# Editing an antibody against a plant lipid-transfer protein

How does an antibody grip a surface with so little charge? This site on a non-specific lipid-transfer protein from flowering plants is rich in glycine, proline and threonine. Its helices and loops offer small side chains, exposed backbone, a few aromatic rings and a lone aspartate.

Target sequence: MAREKSVMCMVMVLGVASIIRGTGAAEECSTVTALVAACSSFVNYGTPDPTPGAPCCVAMTTLSNIASSTEMRQAVCRCVMDLITTYNPNATAIATLPGFCGVSLGFTIDPNTDCE

Starting antibody Fv: VH: EVQLQESGPSLVKPSQTLSLTCSVTGDSITSGFWSWIRKFPGNKLEYMGYIGGDGSTYYHPSLKSRISITRDTSKNQYYLQLNSVTTEDTATYYCARGRLYYWGQGTSVTVSS VL: DIVLTQSPATLSVTPGDSVSLSCRASQSINRNLHWYQQKSHESPRLLIKYGSTLESGIPSRFSGSGSGTDFTLSINSVETEDFGMYFCQQDNYFPLTFGGGTKLEIK

H: and L: mark the antibody's heavy and light chains, each numbered sequentially, and unprefixed residues belong to the target. Every structure and outcome here is computed, and none has been tested by experiment. Each design is compared with its parent, the best design up to that point.

## H:Gly32 to Phe and H:Gly52 to Thr

What happens when two heavy-chain glycines gain side chains?

Prediction: This design is expected to be a weaker binder. In CDR-H1, H:Gly32 makes a backbone hydrogen bond with Gly99. Phenylalanine gives that up to rest against Phe100, and H:Asp54 also loses Gly99, which suggests a poor trade. H:52 has no steady contact either way.

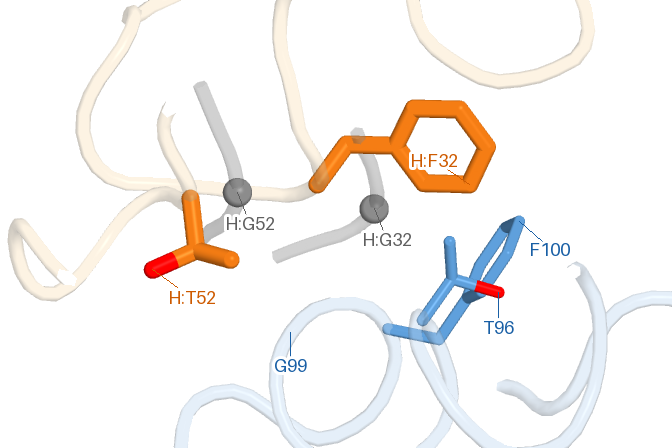
H:Gly32 to Phe and H:Gly52 to Thr near Thr96, Gly99 and Phe100, with old side chains gray, new ones orange and the target blue. The close-ups each come from a single predicted structure, whose polar contacts are dashed; the text goes by what most predictions agree on, which may be fewer bonds.

## H:Gly53 to Glu and L:Tyr50 to Met

How do an acid in CDR-H2 and a methionine in CDR-L2 fare?

Prediction: A much weaker binder is expected, with no reliable pose. In the parent, H:Gly53 grazes Gly99, while L:Tyr50 lies against Gly46 and Thr47 and hydrogen-bonds to the Gly46 backbone. Methionine lacks tyrosine's hydroxyl, and glutamate may crowd the site.

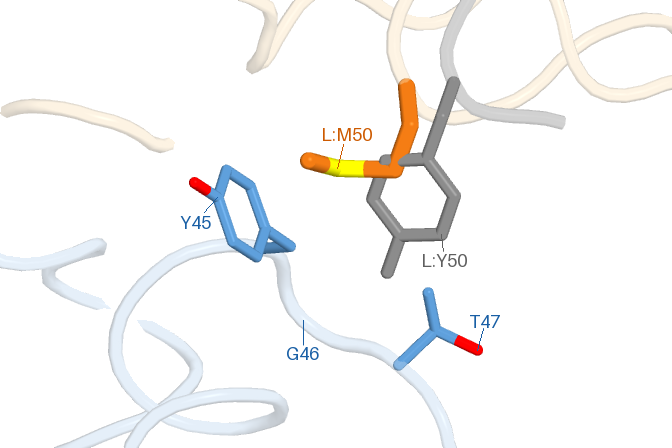
L:Tyr50 to Met beside Tyr45, Gly46 and Thr47.

## H:Ser31 to Phe and H:Asp54 to Glu

What do larger side chains do in CDR-H1 and CDR-H2?

Prediction: The design is expected to bind much more strongly, and becomes the parent. Serine touches only Pro52, whereas the phenylalanine ring also covers Cys101 and Gly102. Glutamate, one carbon longer than aspartate, adds Pro98 and Val103 to Gly99 and Ser104. The wider coverage plausibly outweighs the loss of L:Asn32's bond to Asn90, though the credit cannot be divided.

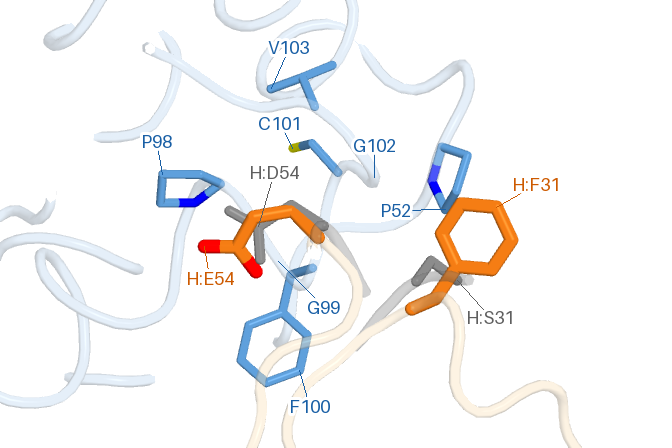
H:Ser31 to Phe and H:Asp54 to Glu beside Pro52 and Pro98 through Val103.

## L:Asn32 to Leu and L:Asp91 to Leu

What if polar residues in CDR-L1 and CDR-L3 turn hydrophobic?

Prediction: Expect a far weaker binder. L:32 swaps a hydrogen bond to the Tyr45 backbone for simple contact with Gly46, while L:91 keeps its backbone bond to Thr92. Leucine may leave nearby polar groups without partners.

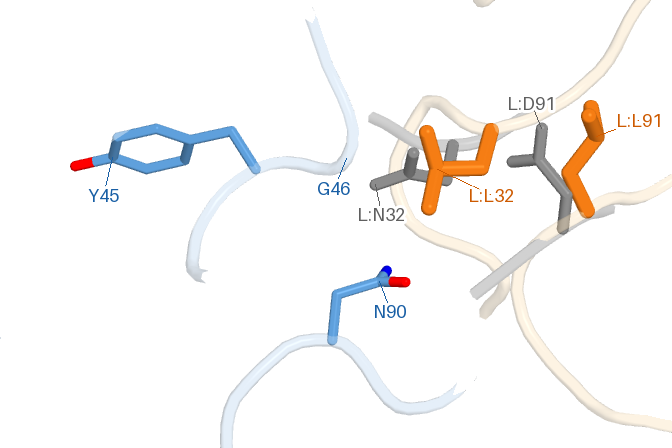
L:Asn32 to Leu and L:Asp91 to Leu near Tyr45, Gly46 and Asn90.

## H:Arg99 to His and L:Ile29 to Val

What comes of shortening residues in CDR-H3 and CDR-L1?

Prediction: This one is expected to be a stronger binder, and both edits carry forward. Arginine hydrogen-bonds to Thr92 and the Gly46 backbone. Histidine bonds instead to Asp49, so its compact ring may suit that loop better. L:29 has no steady target contact, but an indirect effect remains possible.

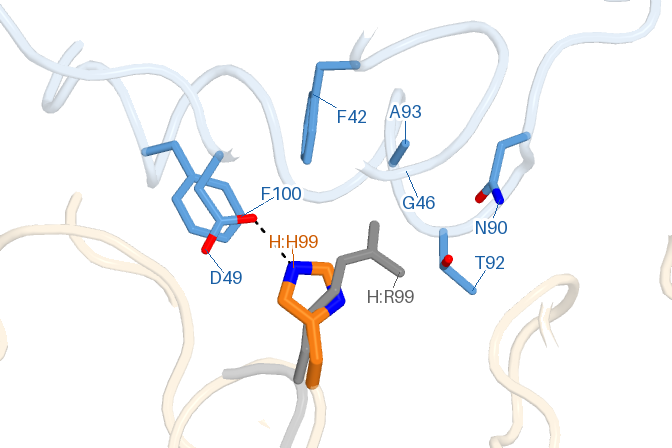
H:Arg99 to His among Phe42, Gly46, Asp49, Thr92 and Phe100.

## H:Gly32 to Glu and L:Asn92 to Arg

How does the site take a new charge on each chain?

Prediction: Binding is expected to weaken. H:Glu32 keeps the Gly99 backbone bond and touches Phe100, but sits near Asp49, where like charges probably repel. In CDR-L3, arginine trades asparagine's bond to Asn90 for bonds to the Asn88 and Pro89 backbone.

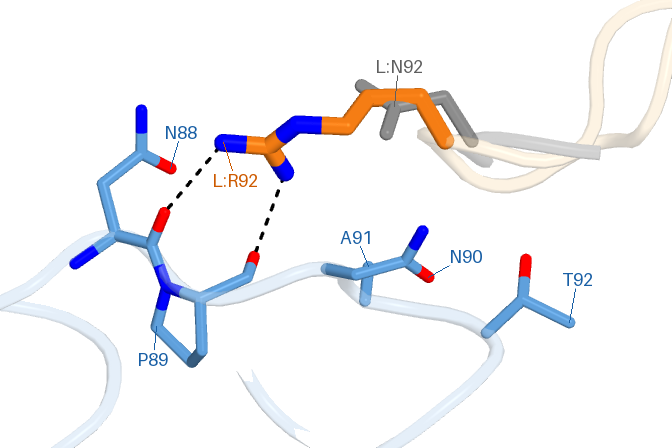
L:Asn92 to Arg beside Asn88 through Thr92.

## H:Glu54 to Gln and L:Asn92 to Asp

What if one acid becomes an amide, and one amide an acid?

Prediction: The result is expected to be a much weaker binder, and its pose is uncertain. In the parent, H:Glu54 hydrogen-bonds to the Gly99 backbone and L:Asn92 to Asn90. Both edits preserve shape, so charge or hydrogen-bonding pattern probably matters at one or both positions.

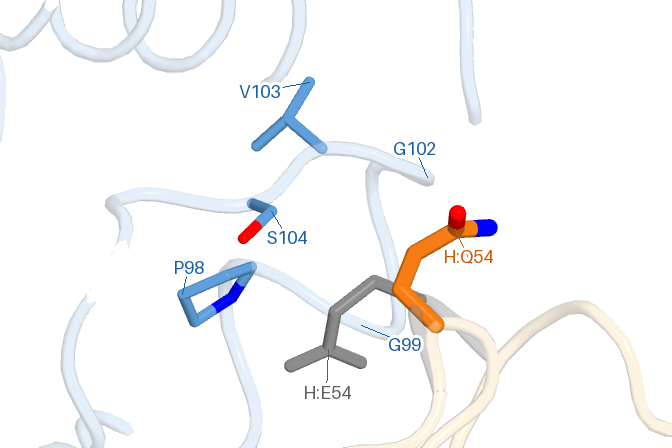
H:Glu54 to Gln beside Pro98, Gly99 and Gly102 through Ser104.

## H:Phe33 to Leu and H:Glu54 to Ala

What follows from trimming CDR-H1 and CDR-H2?

Prediction: A far weaker binder is expected. Leucine retains the ring's contacts with Thr96 and Phe100, but alanine loses Pro98 and Gly99, touching only Gly102 through Ser104. New backbone bonds from H:Gly32 and H:Gly53 apparently do not compensate.

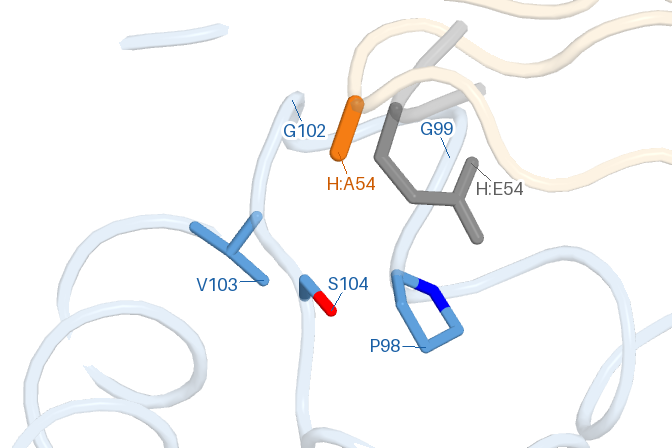
H:Glu54 to Ala beside Pro98, Gly99 and Gly102 through Ser104.

## H:Phe31 to Leu and L:Phe94 to Tyr

What if one phenylalanine loses its ring and another gains a hydroxyl?

Prediction: The design is expected to bind much more weakly. H:Leu31 holds Pro52 but loses Cys101 and Gly102. In CDR-L3, tyrosine keeps Thr92 and Ala95 but loses Thr96. Both seem to fit less fully than phenylalanine.

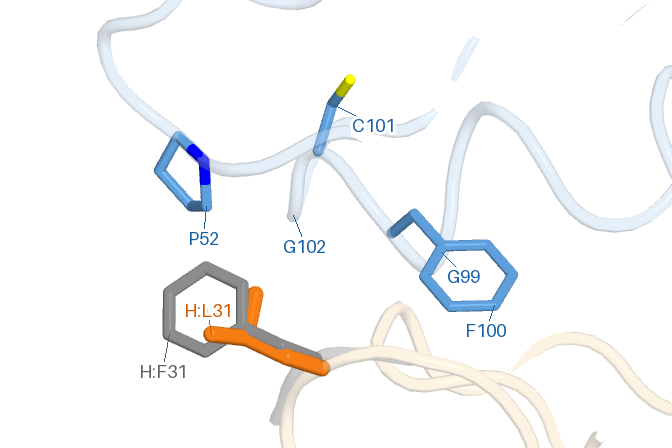
H:Phe31 to Leu beside Pro52 and Gly99 through Gly102.

## H:Phe33 to Arg and L:Asp91 to Glu

How do a base in CDR-H1 and a longer acid in CDR-L3 fare?

Prediction: A stronger binder is expected, and it takes over as parent. Arginine still lies against Thr96 and Phe100, and L:91 keeps its backbone bond to Thr92, so these contacts do not explain the gain. Shifts elsewhere may contribute: H:His99 adds a bond to the Gly46 backbone, L:Tyr93 meets Ala91, and L:Asn32 leaves Tyr45 to replace L:Asn92 at Asn90.

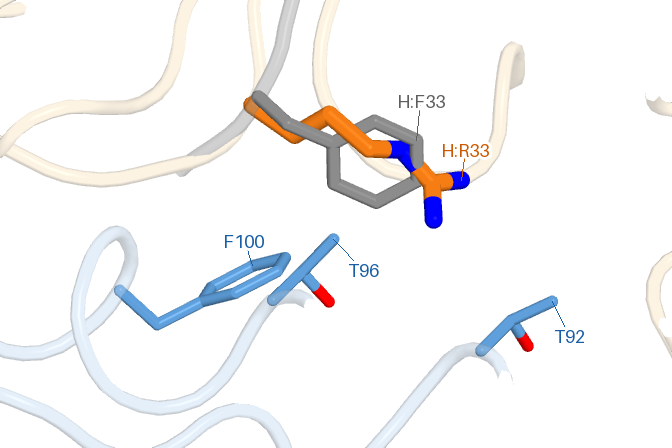
H:Phe33 to Arg beside Thr92, Thr96 and Phe100.

## H:Glu54 to Ala and L:Tyr50 to Leu

What happens with two smaller, nonpolar side chains?

Prediction: This design is expected to be a weaker binder. Alanine keeps Val103 and Ser104 but loses Pro98, Gly99 and Gly102. Leucine stays against Thr47 but cannot supply tyrosine's bond to the Gly46 backbone. Either loss could account for the decline.

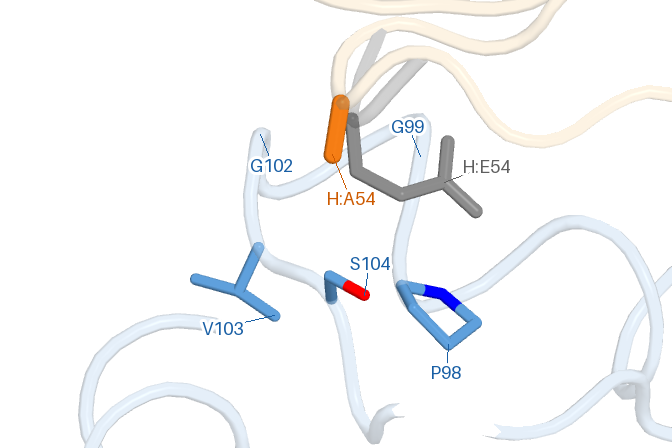
H:Glu54 to Ala against Pro98, Gly99 and Gly102 through Ser104.

## H:Phe31 to Tyr and L:Phe94 to Val

What if the heavy-chain ring gains a hydroxyl while the light-chain ring goes?

Prediction: Expected binding is much weaker. H:Tyr31 preserves the contacts with Pro52, Cys101 and Gly102. Valine only brushes Thr92 and loses Thr96, making it the likelier cause, although the hydroxyl may also carry a cost.

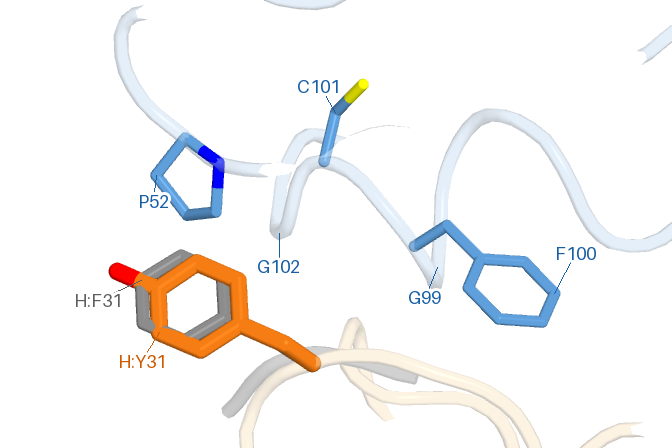
H:Phe31 to Tyr beside Pro52 and Gly99 through Gly102.

## H:Phe31 to Gly and L:Phe94 to Val

What does removing both rings do?

Prediction: The antibody is expected to be a far weaker binder, and has no dependable pose. Glycine offers no side chain for Pro52, Cys101 and Gly102, and valine is probably too short to span Thr92 and Thr96.

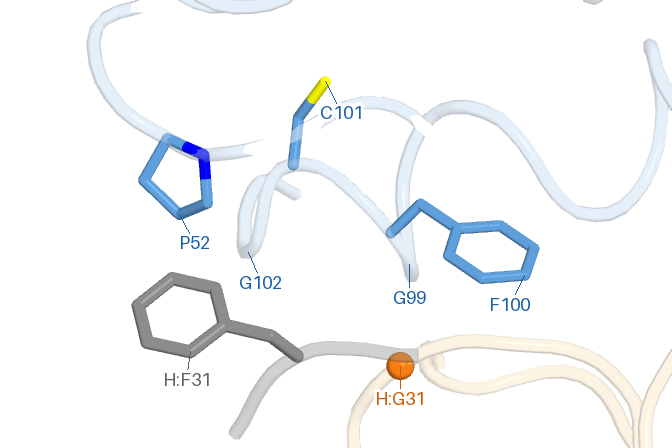
H:Phe31 to Gly beside Pro52 and Gly99 through Gly102.

## H:Phe31 to Trp and L:Glu91 to Asp

How does a larger ring combine with a shorter acid?

Prediction: A weaker binder is expected. Tryptophan touches Thr51 and Pro52 but leaves Cys101 and Gly102, perhaps because it is too bulky to sit as phenylalanine does. Aspartate keeps the backbone bond to Thr92 and adds a side-chain bond there, yet the pair still falls short.

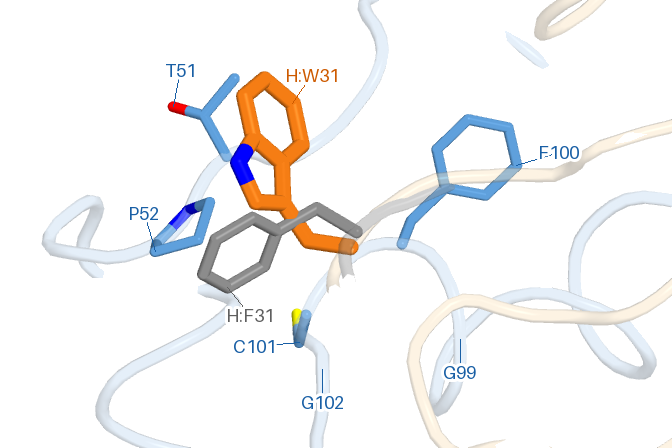
H:Phe31 to Trp beside Thr51, Pro52 and Gly99 through Gly102.

## L:Glu91 to Ile and L:Leu96 to Val

How do two beta-branched residues suit CDR-L3?

Prediction: The design is expected to bind far more weakly, with no trustworthy pose. In the parent, L:Glu91 bonds to Thr92 through its backbone, and L:Leu96 just brushes that threonine. Losing the acid or branching near the backbone may unsettle the loop.

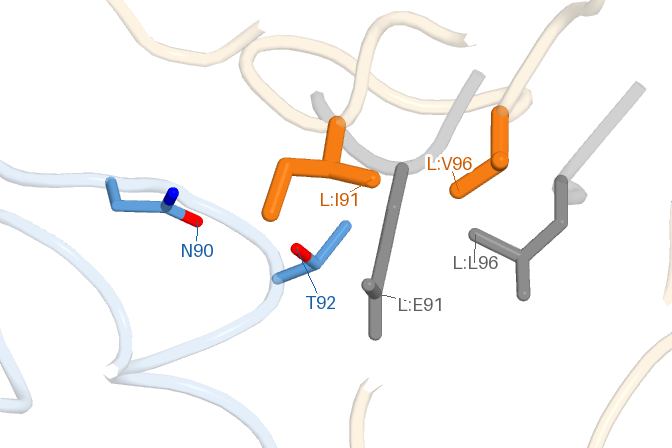
L:Glu91 to Ile and L:Leu96 to Val near Asn90 and Thr92.

## H:Gly32 to Leu and H:Arg33 to Ile

What about adjacent hydrophobic edits in CDR-H1?

Prediction: A much weaker binder is expected, and its placement is uncertain. The parent bonds to Gly99 through H:Gly32 and covers Thr96 and Phe100 with H:Arg33. Every replacement of H:Gly32 accompanies a decline, hinting that glycine's size or flexibility matters, though none is tested alone.

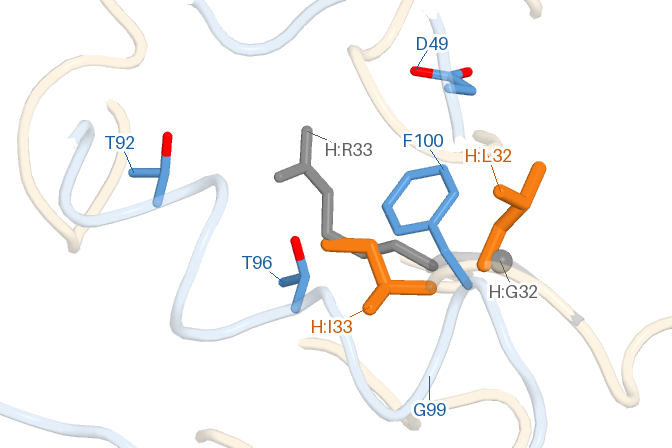
H:Gly32 to Leu and H:Arg33 to Ile, laid onto the parent's pose near Asp49, Thr92, Thr96, Gly99 and Phe100.

## The final design

The best design is the one that introduces H:Phe33 to Arg and L:Asp91 to Glu, inheriting H:Phe31, H:Glu54, H:His99 and L:Val29. Its interface is modelled with confidence, and it is expected to be a much stronger binder than the starting antibody.

Final sequence: VH: EVQLQESGPSLVKPSQTLSLTCSVTGDSITFGRWSWIRKFPGNKLEYMGYIGGEGSTYYHPSLKSRISITRDTSKNQYYLQLNSVTTEDTATYYCARGHLYYWGQGTSVTVSS VL: DIVLTQSPATLSVTPGDSVSLSCRASQSVNRNLHWYQQKSHESPRLLIKYGSTLESGIPSRFSGSGSGTDFTLSINSVETEDFGMYFCQQENYFPLTFGGGTKLEIK

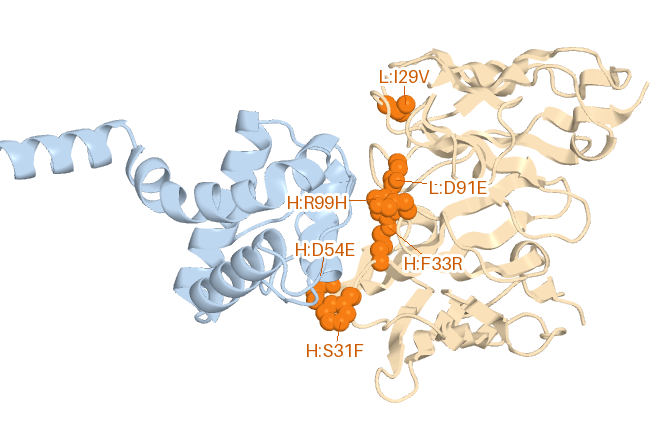
The final complex, with the target pale blue, the antibody pale orange and side chains that differ from the start as orange spheres.

## What this target wants

Because the edits come in pairs, preferences at single positions are inferences. The predictions favor phenylalanine at H:31 across Pro52, Cys101 and Gly102, and at L:94 against Thr92 and Thr96. They favor glycine at H:32 for the Gly99 backbone, arginine at H:33 over Thr96 and Phe100, and glutamate at H:54, reaching from Pro98 to Ser104. H:Tyr50 rests on Thr96 but is never varied.

Elsewhere, they favor hydrogen-bonding residues: H:His99 for Asp49 and Gly46, L:Tyr50 for Gly46, and L:Asn32 for Asn90, with an acid at L:91, whose backbone bonds to Thr92.

They disfavor resizing either phenylalanine, shortening or neutralizing H:Glu54, adding a side chain at H:32 (including an acid near Asp49), and replacing the light chain's polar contact residues with hydrophobic ones.